The binder covers a patch of strands and neighboring loops on a Por secretion system C-terminal sorting domain-containing protein from Flavobacteriales. All structures and binding effects described here come from computation, and none has been measured.

Target sequence: MKKPIPFLFLLIALLTLSCDKCNEGNTATPTSLFVEIIDATTSENVFENETFTASQILIEDLDGELIPFSFIPNQNLIQVFPNVENPIGNTIVITLNNETTATIEEITITHDVSEMKEECYTTFKIENVEVPNNSSELLNGIYVIKI

Starting binder, a 94-residue helical minibinder: NHYNEVAFQNVESLVKNFVFQFKQIDPGLDEDDEERLEYLLELAEQAESKEDFIDVLQQIIDVLKDIAKEVDDEDLEYLTNNTILNLQAIIEQQ

Co-folded model of the target and the binder:
């Protein structure tokens, strides 16, 4: 009984030291994927030419759960905040629906996530981005998708 | 008394993550560029107005654009440009 008490105190001290290291300034960087959508024929951005408006954007996973995004009006870009819990096989579905013109477009993006651990926080990297049903290219950090 | 502590913390995280991930791919990140980024983070922390904060963020973006001109690795190019885009999005939210 007397010997276990000092050993238990040492174990508790070690656990508390580990926890204290990681409580200060531990902020995960939000993961973002930047998308531009252009008309395949004209190369015009579909928000710039008003084929669609930002209010007509819906972004969901395959289960129909909403994926957060921001629209960047000065560049007519979509900033997507994908779920980073699954390391492989993630799907983003962007639906553009203009009911006035009866125009609907659907874009599927697939990607993986890799994890990069620091001592006190974890960062995430979006990898292996593919657009299986549309032509696309990566330009200056932006996935340019043709519809 | 920072202008916007939450916005500063997001900027700090973006820049520190950039340096960390850059060095994982290329340990030879220019020391002068890293020192400039650290100094600019200190200025962003000390900013007392919207205008001063945005001016410092633009200076951080300018350093990142200089780095982007020198990289020839596709992963580093994406990382650098993605960091620039995230900082520009923060500026637009102010």
């Amino acid at each position: 009984m007397k010997k276990p008490i000092p050993f238990l105190f040492l174990l508790i001290a070690l656990l508390t030291l580990s926890c204290d290291k990681c409580n200060e300034g531990n902020t995960a960087t939000p993961t973002s994927l930047f998308v531009e959508i252009i008309d395949a024929t004209t190369s015009e951005n579909v928000f710039e030419n008003e084929t669609f408006t930002a209010s007509q954007i819906l972004i969901e996973d395959l289960d129909g759960e909403l994926i957060p995004f921001s629209f960047i009006p000065n560049q007519n870009l979509i900033q997507v905040f994908p779920n980073v819990e699954n390391p492989i096989g993630n799907t983003i579905v962007i639906t553009l629906n203009n009911e006035t013109t009866a125009t609907i477009e659907e874009i599927t993006i697939t990607h993986d996530v890799s994890e990069m651990k620091e001592e006190c926080y974890t960062t995430f990297k979006i990898e292996n981005v593919e657009v299986p049903n549309n032509s696309s290219e990566l330009l200056n950090g932006i996935y340019v998708i043709k519809i | 008394n920072h202008y916007n502590e939450v916005a500063f913390q997001n900027v700090e995280s973006l820049v520190k993550n950039f340096v960390f991930q850059f060095k994982q791919i290329d340990p030879g990140l220019d020391e002068d560029d890293e020192e400039r980024l650290e100094y600019l983070l200190e200025l962003a922390e000390q900013a007392e107005s919207k205008e001063d904060f945005i001016d410092v963020l633009q200076q951080i973006i300018d350093v990142l654009k200089d780095i982007a001109k020198e990289v020839d690795d596709e992963d580093l190019e994406y990382l650098t440009n993605n960091t620039i885009l995230n900082l520009q999005a923060i500026i637009e939210q102010q």

The binder's helix 1 runs past target Thr29, Met116, Glu118 and Thr123. Its helix 4 lies over target Ser32 and Gln79 and a largely nonpolar surface of Phe34, Leu138, Gly141, Ile142 and Tyr143. Edits always refer to the binder. Each variant is built on and compared with the working design, the best so far.

## Variant 1

Glu31Asp + Ile54Lys + Leu85Met is predicted to bind far worse, with no reliable placement on the target. Of these positions only Leu85 had steady contacts, against target Phe34, Gly141 and Ile142. Flexible methionine may fit there less snugly, though lysine at 54 could also disturb the binder's own fold.

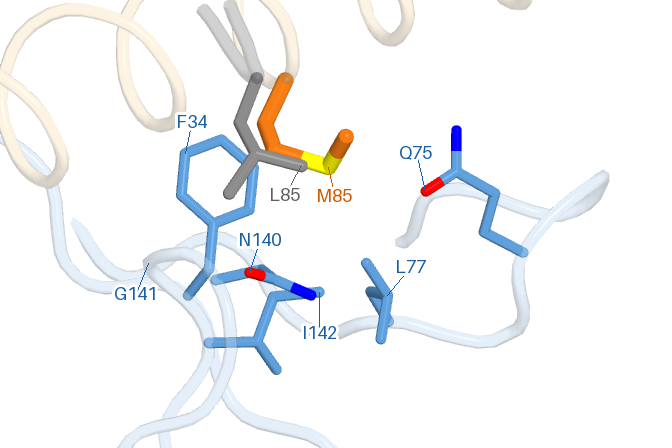
Leu85Met near target Phe34, Gly141 and Ile142, with the old side chain gray, the new one orange and target residues blue. Dashes in these pictures mark polar contacts in a single prediction; the text goes by what most predictions agree on, which may be fewer bonds.

## Variant 2

Phe20Tyr + Gln21Leu + Leu85Ile is strongly disfavored by the calculation, and no convincing complex forms. Phe20 and Gln21 both rested on target Met116, with Phe20 also reaching Glu118. At 85, isoleucine is as hydrophobic as leucine but branches nearer the backbone, which may matter beside target Phe34.

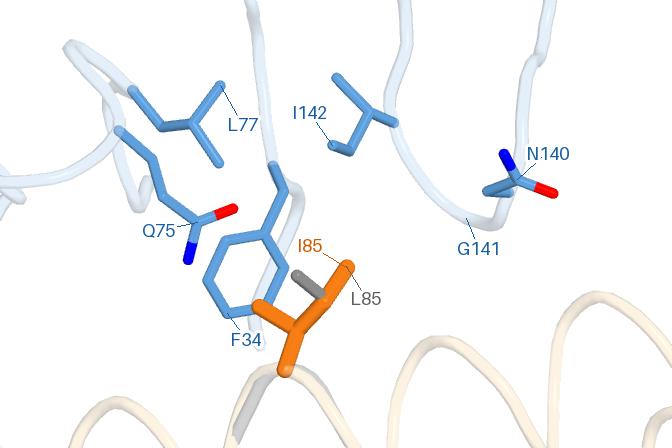
Leu85Ile near target Phe34 and Ile142, with the variant laid onto the earlier pose.

## Variant 3

Lys16Ser + Asn17Ser + Phe20Tyr + Asp75Glu is a much poorer predicted binder, with an uncertain position. Asn17 hydrogen-bonded to target Thr123, which the shorter serine may not reach, and tyrosine adds a hydroxyl near target Glu118. Lys16 and Asp75 only grazed the target.

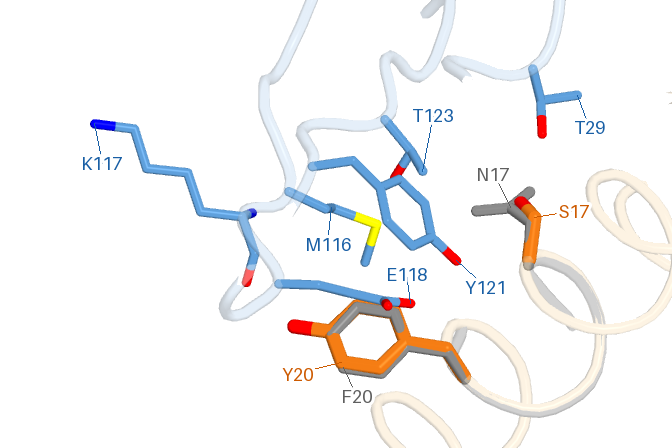
Asn17Ser + Phe20Tyr near target Glu118 and Thr123, overlaid on the earlier pose.

## Variant 4

Glu42Tyr + Asn81Arg + Leu85Met is predicted to destabilize the complex greatly, leaving no dependable arrangement. Glu42 had no lasting contact, but Asn81 lay against target Asn140, one helical turn from Leu85. A long, charged arginine beside the methionine may crowd this stretch.

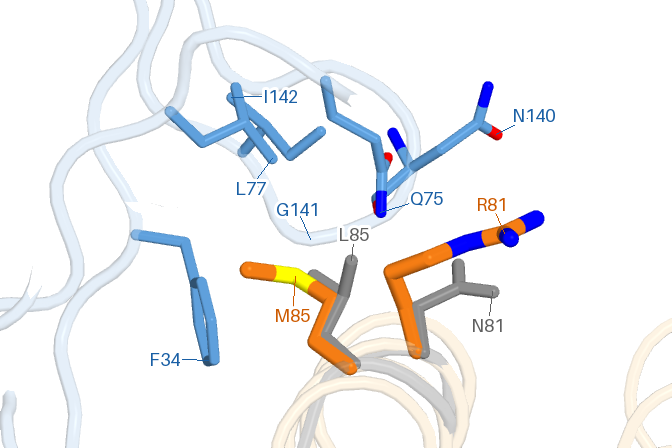
Leu85Met + Asn81Arg near target Phe34 and Asn140, superposed on the earlier pose.

## Variant 5

With Lys16Ser + Phe20Val + Gln21Leu + Ala89Met, predicted binding is far worse and the docking is unresolved. Valine offers much less surface to target Met116 and Glu118 than Phe20 did, and leucine removes the polar tip of Gln21. Ala89 skimmed target Ile72 and Gln79, where methionine may lack room.

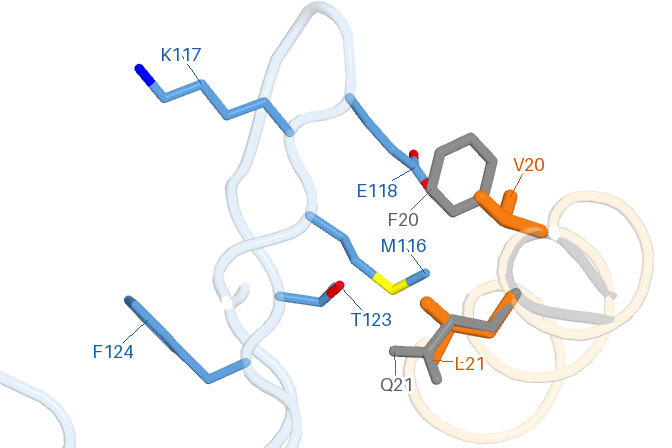
Gln21Leu + Phe20Val near target Met116 and Glu118, overlaid on the earlier pose.

## Variant 6

The calculation strongly disfavors Asn81Leu + Leu85Trp + Asn86Val and cannot place it with confidence. Asn86 hydrogen-bonded to target Ser32 and Gln79, which valine's side chain cannot do, and tryptophan may be too bulky against target Phe34. Extra hydrophobic surface is of little use unless it fits.

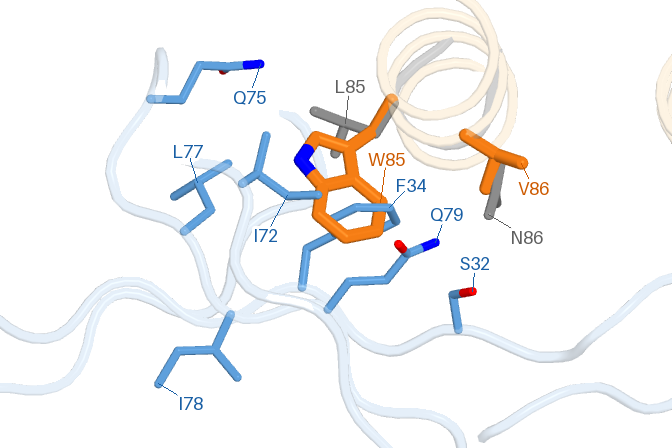
Leu85Trp + Asn86Val near target Ser32, Phe34 and Gln79, superposed on the earlier pose.

## Variant 7

Glu12Arg + Leu14Arg + Asn86Ser is predicted to bind far better and becomes the working design. Arg14 keeps leucine's contact with target Thr29 and adds hydrogen bonds to target Ser32 and the Pro30 backbone. Arg12 bonds to the backbone of target Glu24, where Glu12 had no steady partner. Arginine's long stem and hydrogen-donating tip plausibly suit these loops.

Ser86 gives up the asparagine's hydrogen bonds and only brushes the target. Meanwhile, binder Asn82 gains contact with target Phe34, and binder Glu92 meets target Ile72 and bonds to the Asn74 backbone. The smaller serine may let helix 4 settle, but no edit can be credited alone.

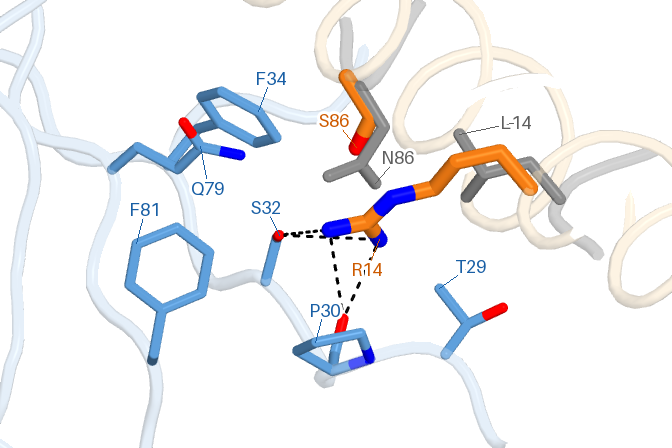
Leu14Arg + Asn86Ser near target Thr29, Pro30, Ser32 and Gln79.

## Variant 8

Arg14Glu + Leu85Met + Gln88Lys + Gln93Ile is a far poorer predicted binder, without a credible docked position. Glutamate reverses the charge at 14 and cannot donate a hydrogen bond to the backbone of target Pro30. Leu85 is again disturbed, while both glutamines were peripheral.

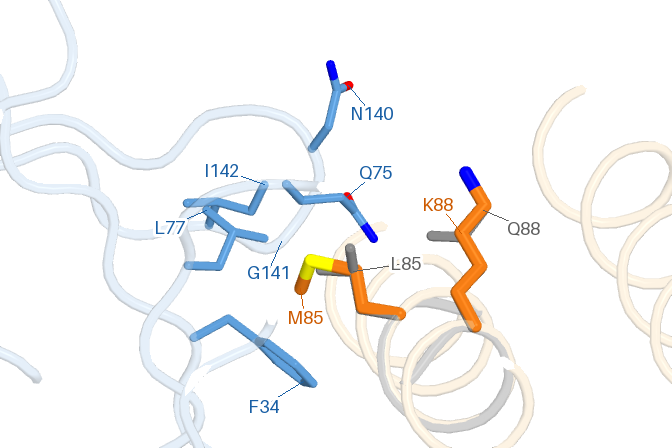
Leu85Met + Gln88Lys near target Phe34 and Gln75, overlaid on the earlier pose.

## Variant 9

Phe20Met + Gln21Thr + Leu85Phe + Ala89Tyr is predicted to destabilize the complex severely, and its placement becomes unreliable. New aromatic rings on successive turns of helix 4 may overfill the space by target Phe34 and Ile72. Both helix 1 edits also alter side chains that leaned on target Met116.

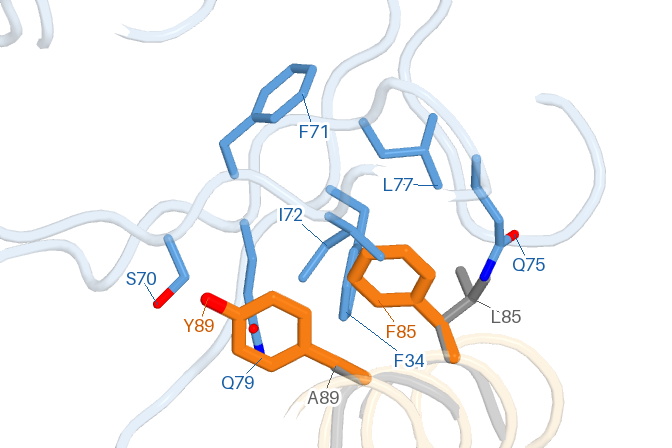
Leu85Phe + Ala89Tyr near target Phe34, Ile72 and Gln79, superposed on the earlier pose.

## Variant 10

Lys16Arg + Asn17Asp + Gln21Ile is predicted to bind much worse, and the binder shifts. Asp17 hydrogen-bonds to target Thr29 and meets Tyr121, Ile21 trades target Met116 for Thr123, and Arg16 finds no steady partner.

Binder Tyr78 leaves target Leu138 for Thr31, Lys125 and Ile126, while binder Ser13 and Arg14 lose their bonds to target Thr29 and Ser32, respectively. The new contacts apparently do not make up for the old fit.

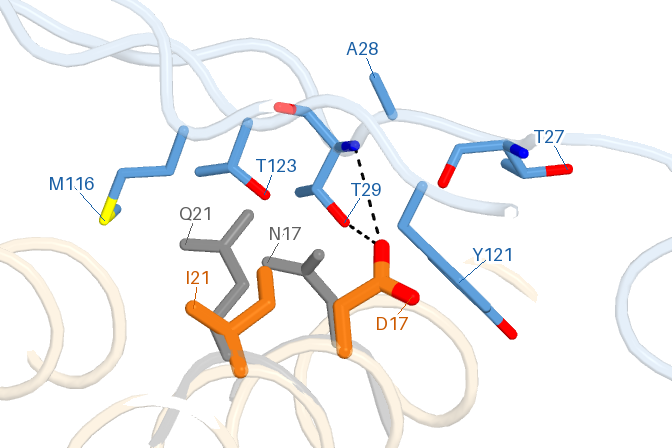
Asn17Asp + Gln21Ile near target Thr29, Met116 and Thr123, with the old binder laid onto the new pose.

## Variant 11

Ser13Leu + Arg14His + Phe20Met + Ser86Tyr is heavily disfavored by the calculation, which finds no trustworthy complex. Histidine is probably too short to reproduce Arg14's bonds to target Pro30 and Ser32. Large side chains also replace small serines beside target Thr29 and Phe34, and may push the helices away.

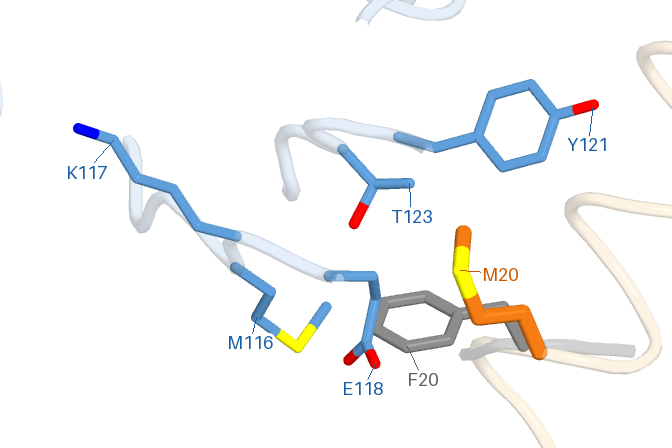
Phe20Met near target Met116, Glu118 and Tyr121.

## Variant 12

Arg12Lys + Ile25Val + Leu85Phe + Gln88Glu makes a much poorer predicted binder whose position is undetermined. Lysine keeps the charge at 12 but may miss the backbone bond to target Glu24. Phenylalanine again puts a rigid ring where Leu85 met target Phe34. Ile25 and Gln88 had only glancing contacts.

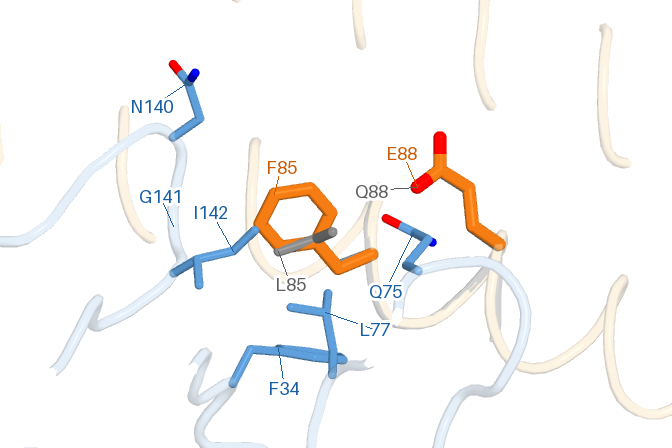
Leu85Phe + Gln88Glu near target Phe34 and Gln75, overlaid on the earlier pose.

## Variant 13

For Ser13Thr + Arg14Val + Lys16Tyr + Glu92Asn, predicted binding is far worse, with no clear docking. Valine cannot supply Arg14's hydrogen bonds, and asparagine may fall short of target Ile72 and Asn74, which Glu92 reached. Threonine and valine also favor helices less than arginine does.

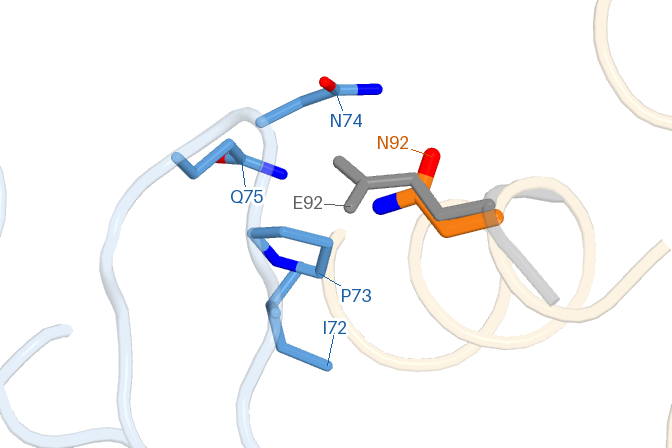
Glu92Asn near target Ile72 and Asn74, superposed on the earlier pose.

## Variant 14

Ser13Leu + Arg14Ser + Phe20Tyr + Asp75Asn is predicted to destabilize the complex markedly, leaving the binder's location in doubt. Serine lacks Arg14's reach toward target Pro30 and Ser32. Asparagine removes the charge behind the salt bridge that Asp75 makes with target Lys125 in the working design.

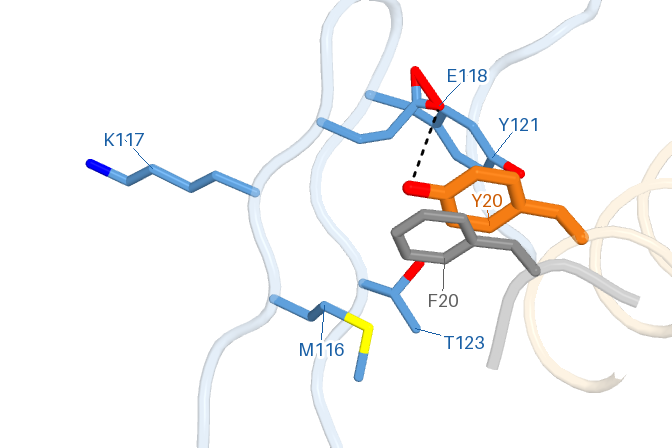
Phe20Tyr near target Met116, Glu118 and Tyr121.

## Variant 15

The calculation strongly disfavors Phe20Arg + Tyr78Ser + Glu92Gln and yields no reliable arrangement. Tyr78 spread its ring across target Leu138, Gly141 and Tyr143, an area serine cannot cover. That loss is a plausible cause, although arginine may also sit poorly against target Met116.

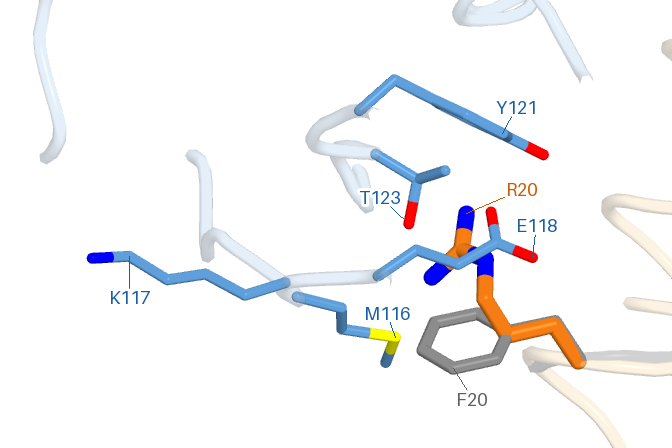
Phe20Arg near target Met116 and Glu118, overlaid on the earlier pose.

## Variant 16

Phe20Met + Ile25Leu + Glu92Met leaves predicted binding about the same, and the working design stays. Met20 keeps target Glu118 and exchanges Met116 for Tyr121 and Thr123. Leu25, like isoleucine, just grazes target Lys125. Met92 still touches target Asn74 but loses the backbone bond and the Ile72 contact.

Binder Ser13 and Asn17 gain hydrogen bonds to target Thr29 and Thr123, respectively, while binder Asp75 loses its salt bridge. Gains and losses may cancel. The result suggests that Phe20Met alone did not sink variants 9 and 11.

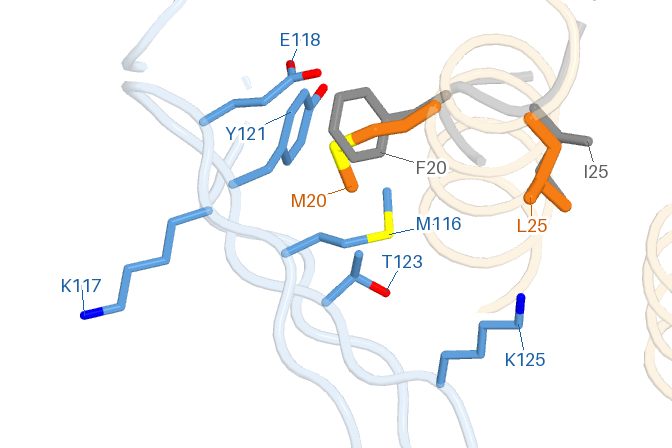
Phe20Met + Ile25Leu near target Glu118, Tyr121, Thr123 and Lys125.

## Variant 17

Lys16Arg + Asn17Asp + Phe20His + Gln24Glu is predicted to bind better and becomes the working design. His20 gives up target Met116 but keeps a ring against Glu118 and adds a hydrogen bond to it. Binder Glu24 now touches target Met116, where Gln24 no longer had steady contact. Asp17 moves from target Thr29 and Thr123 to lie against Tyr121 and hydrogen-bond to it, while Arg16 brushes target Glu24 and Asn26.

There are likely costs: Asp17 sits near the like charge of target Glu118, and binder Ser13 and Arg14 lose bonds to the target (Ser13's backbone to Thr29, Arg14 to Ser32). Variant 10 shared the edits at 16 and 17, so the difference lies in keeping Gln21, adding His20 and Glu24, or both.

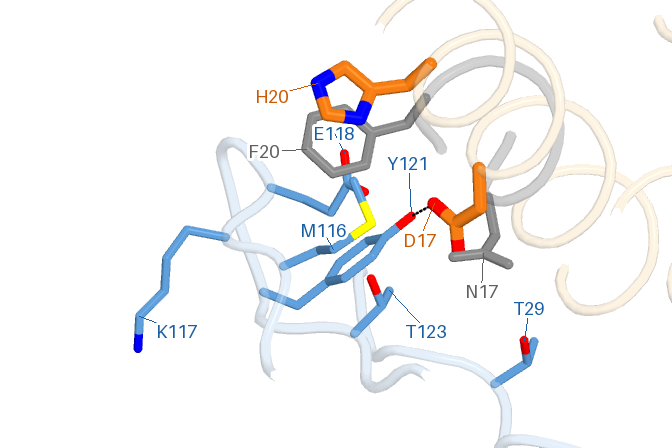
Phe20His + Asn17Asp near target Glu118, Tyr121 and Thr123.

## What the predictions favor

Variant 17 is the best design overall, a far better predicted binder than the start, with a confidently modelled interface. It carries Glu12Arg + Leu14Arg + Lys16Arg + Asn17Asp + Phe20His + Gln24Glu + Asn86Ser.

Final binder: NHYNEVAFQNVRSRVRDFVHQFKEIDPGLDEDDEERLEYLLELAEQAESKEDFIDVLQQIIDVLKDIAKEVDDEDLEYLTNNTILSLQAIIEQQ

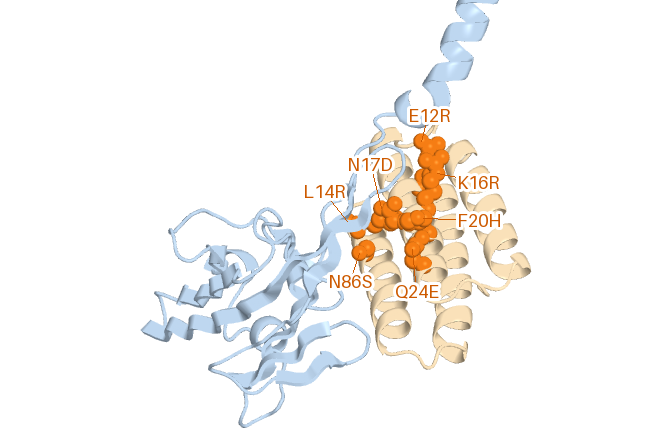
The final complex, with the target pale blue, the binder pale orange and side chains that differ from the start as orange spheres.

Because edits always came in groups, each preference is an inference. On binder helix 1, the predictions favor long side chains and hydrogen-bonding groups. Arg14 lies along target Thr29 and bonds to the Pro30 backbone, Asp17 pairs with target Tyr121, and His20 pairs with target Glu118, although position 20 also tolerates methionine. Gln21 spans target Met116 and Thr123, with binder Glu24 adding cover over Met116.

On helix 4, they favor keeping the nonpolar fit: aromatic Tyr78 over target Leu138, Gly141 and Tyr143, and Leu85 against target Phe34, Gly141 and Ile142. Around these, polar Asn81, Asn82, Gln88 and Glu92 meet target Asn140, Ser32, Gln75 and Asn74, respectively, while binder positions 86 and 89 stay small.

The predictions argue against replacing binder Arg14, Gln21 or Leu85, even with a seemingly similar residue, since every variant that does so fares far worse. On thinner evidence, they also disfavor shrinking Tyr78 or adding bulk at 86 and 89.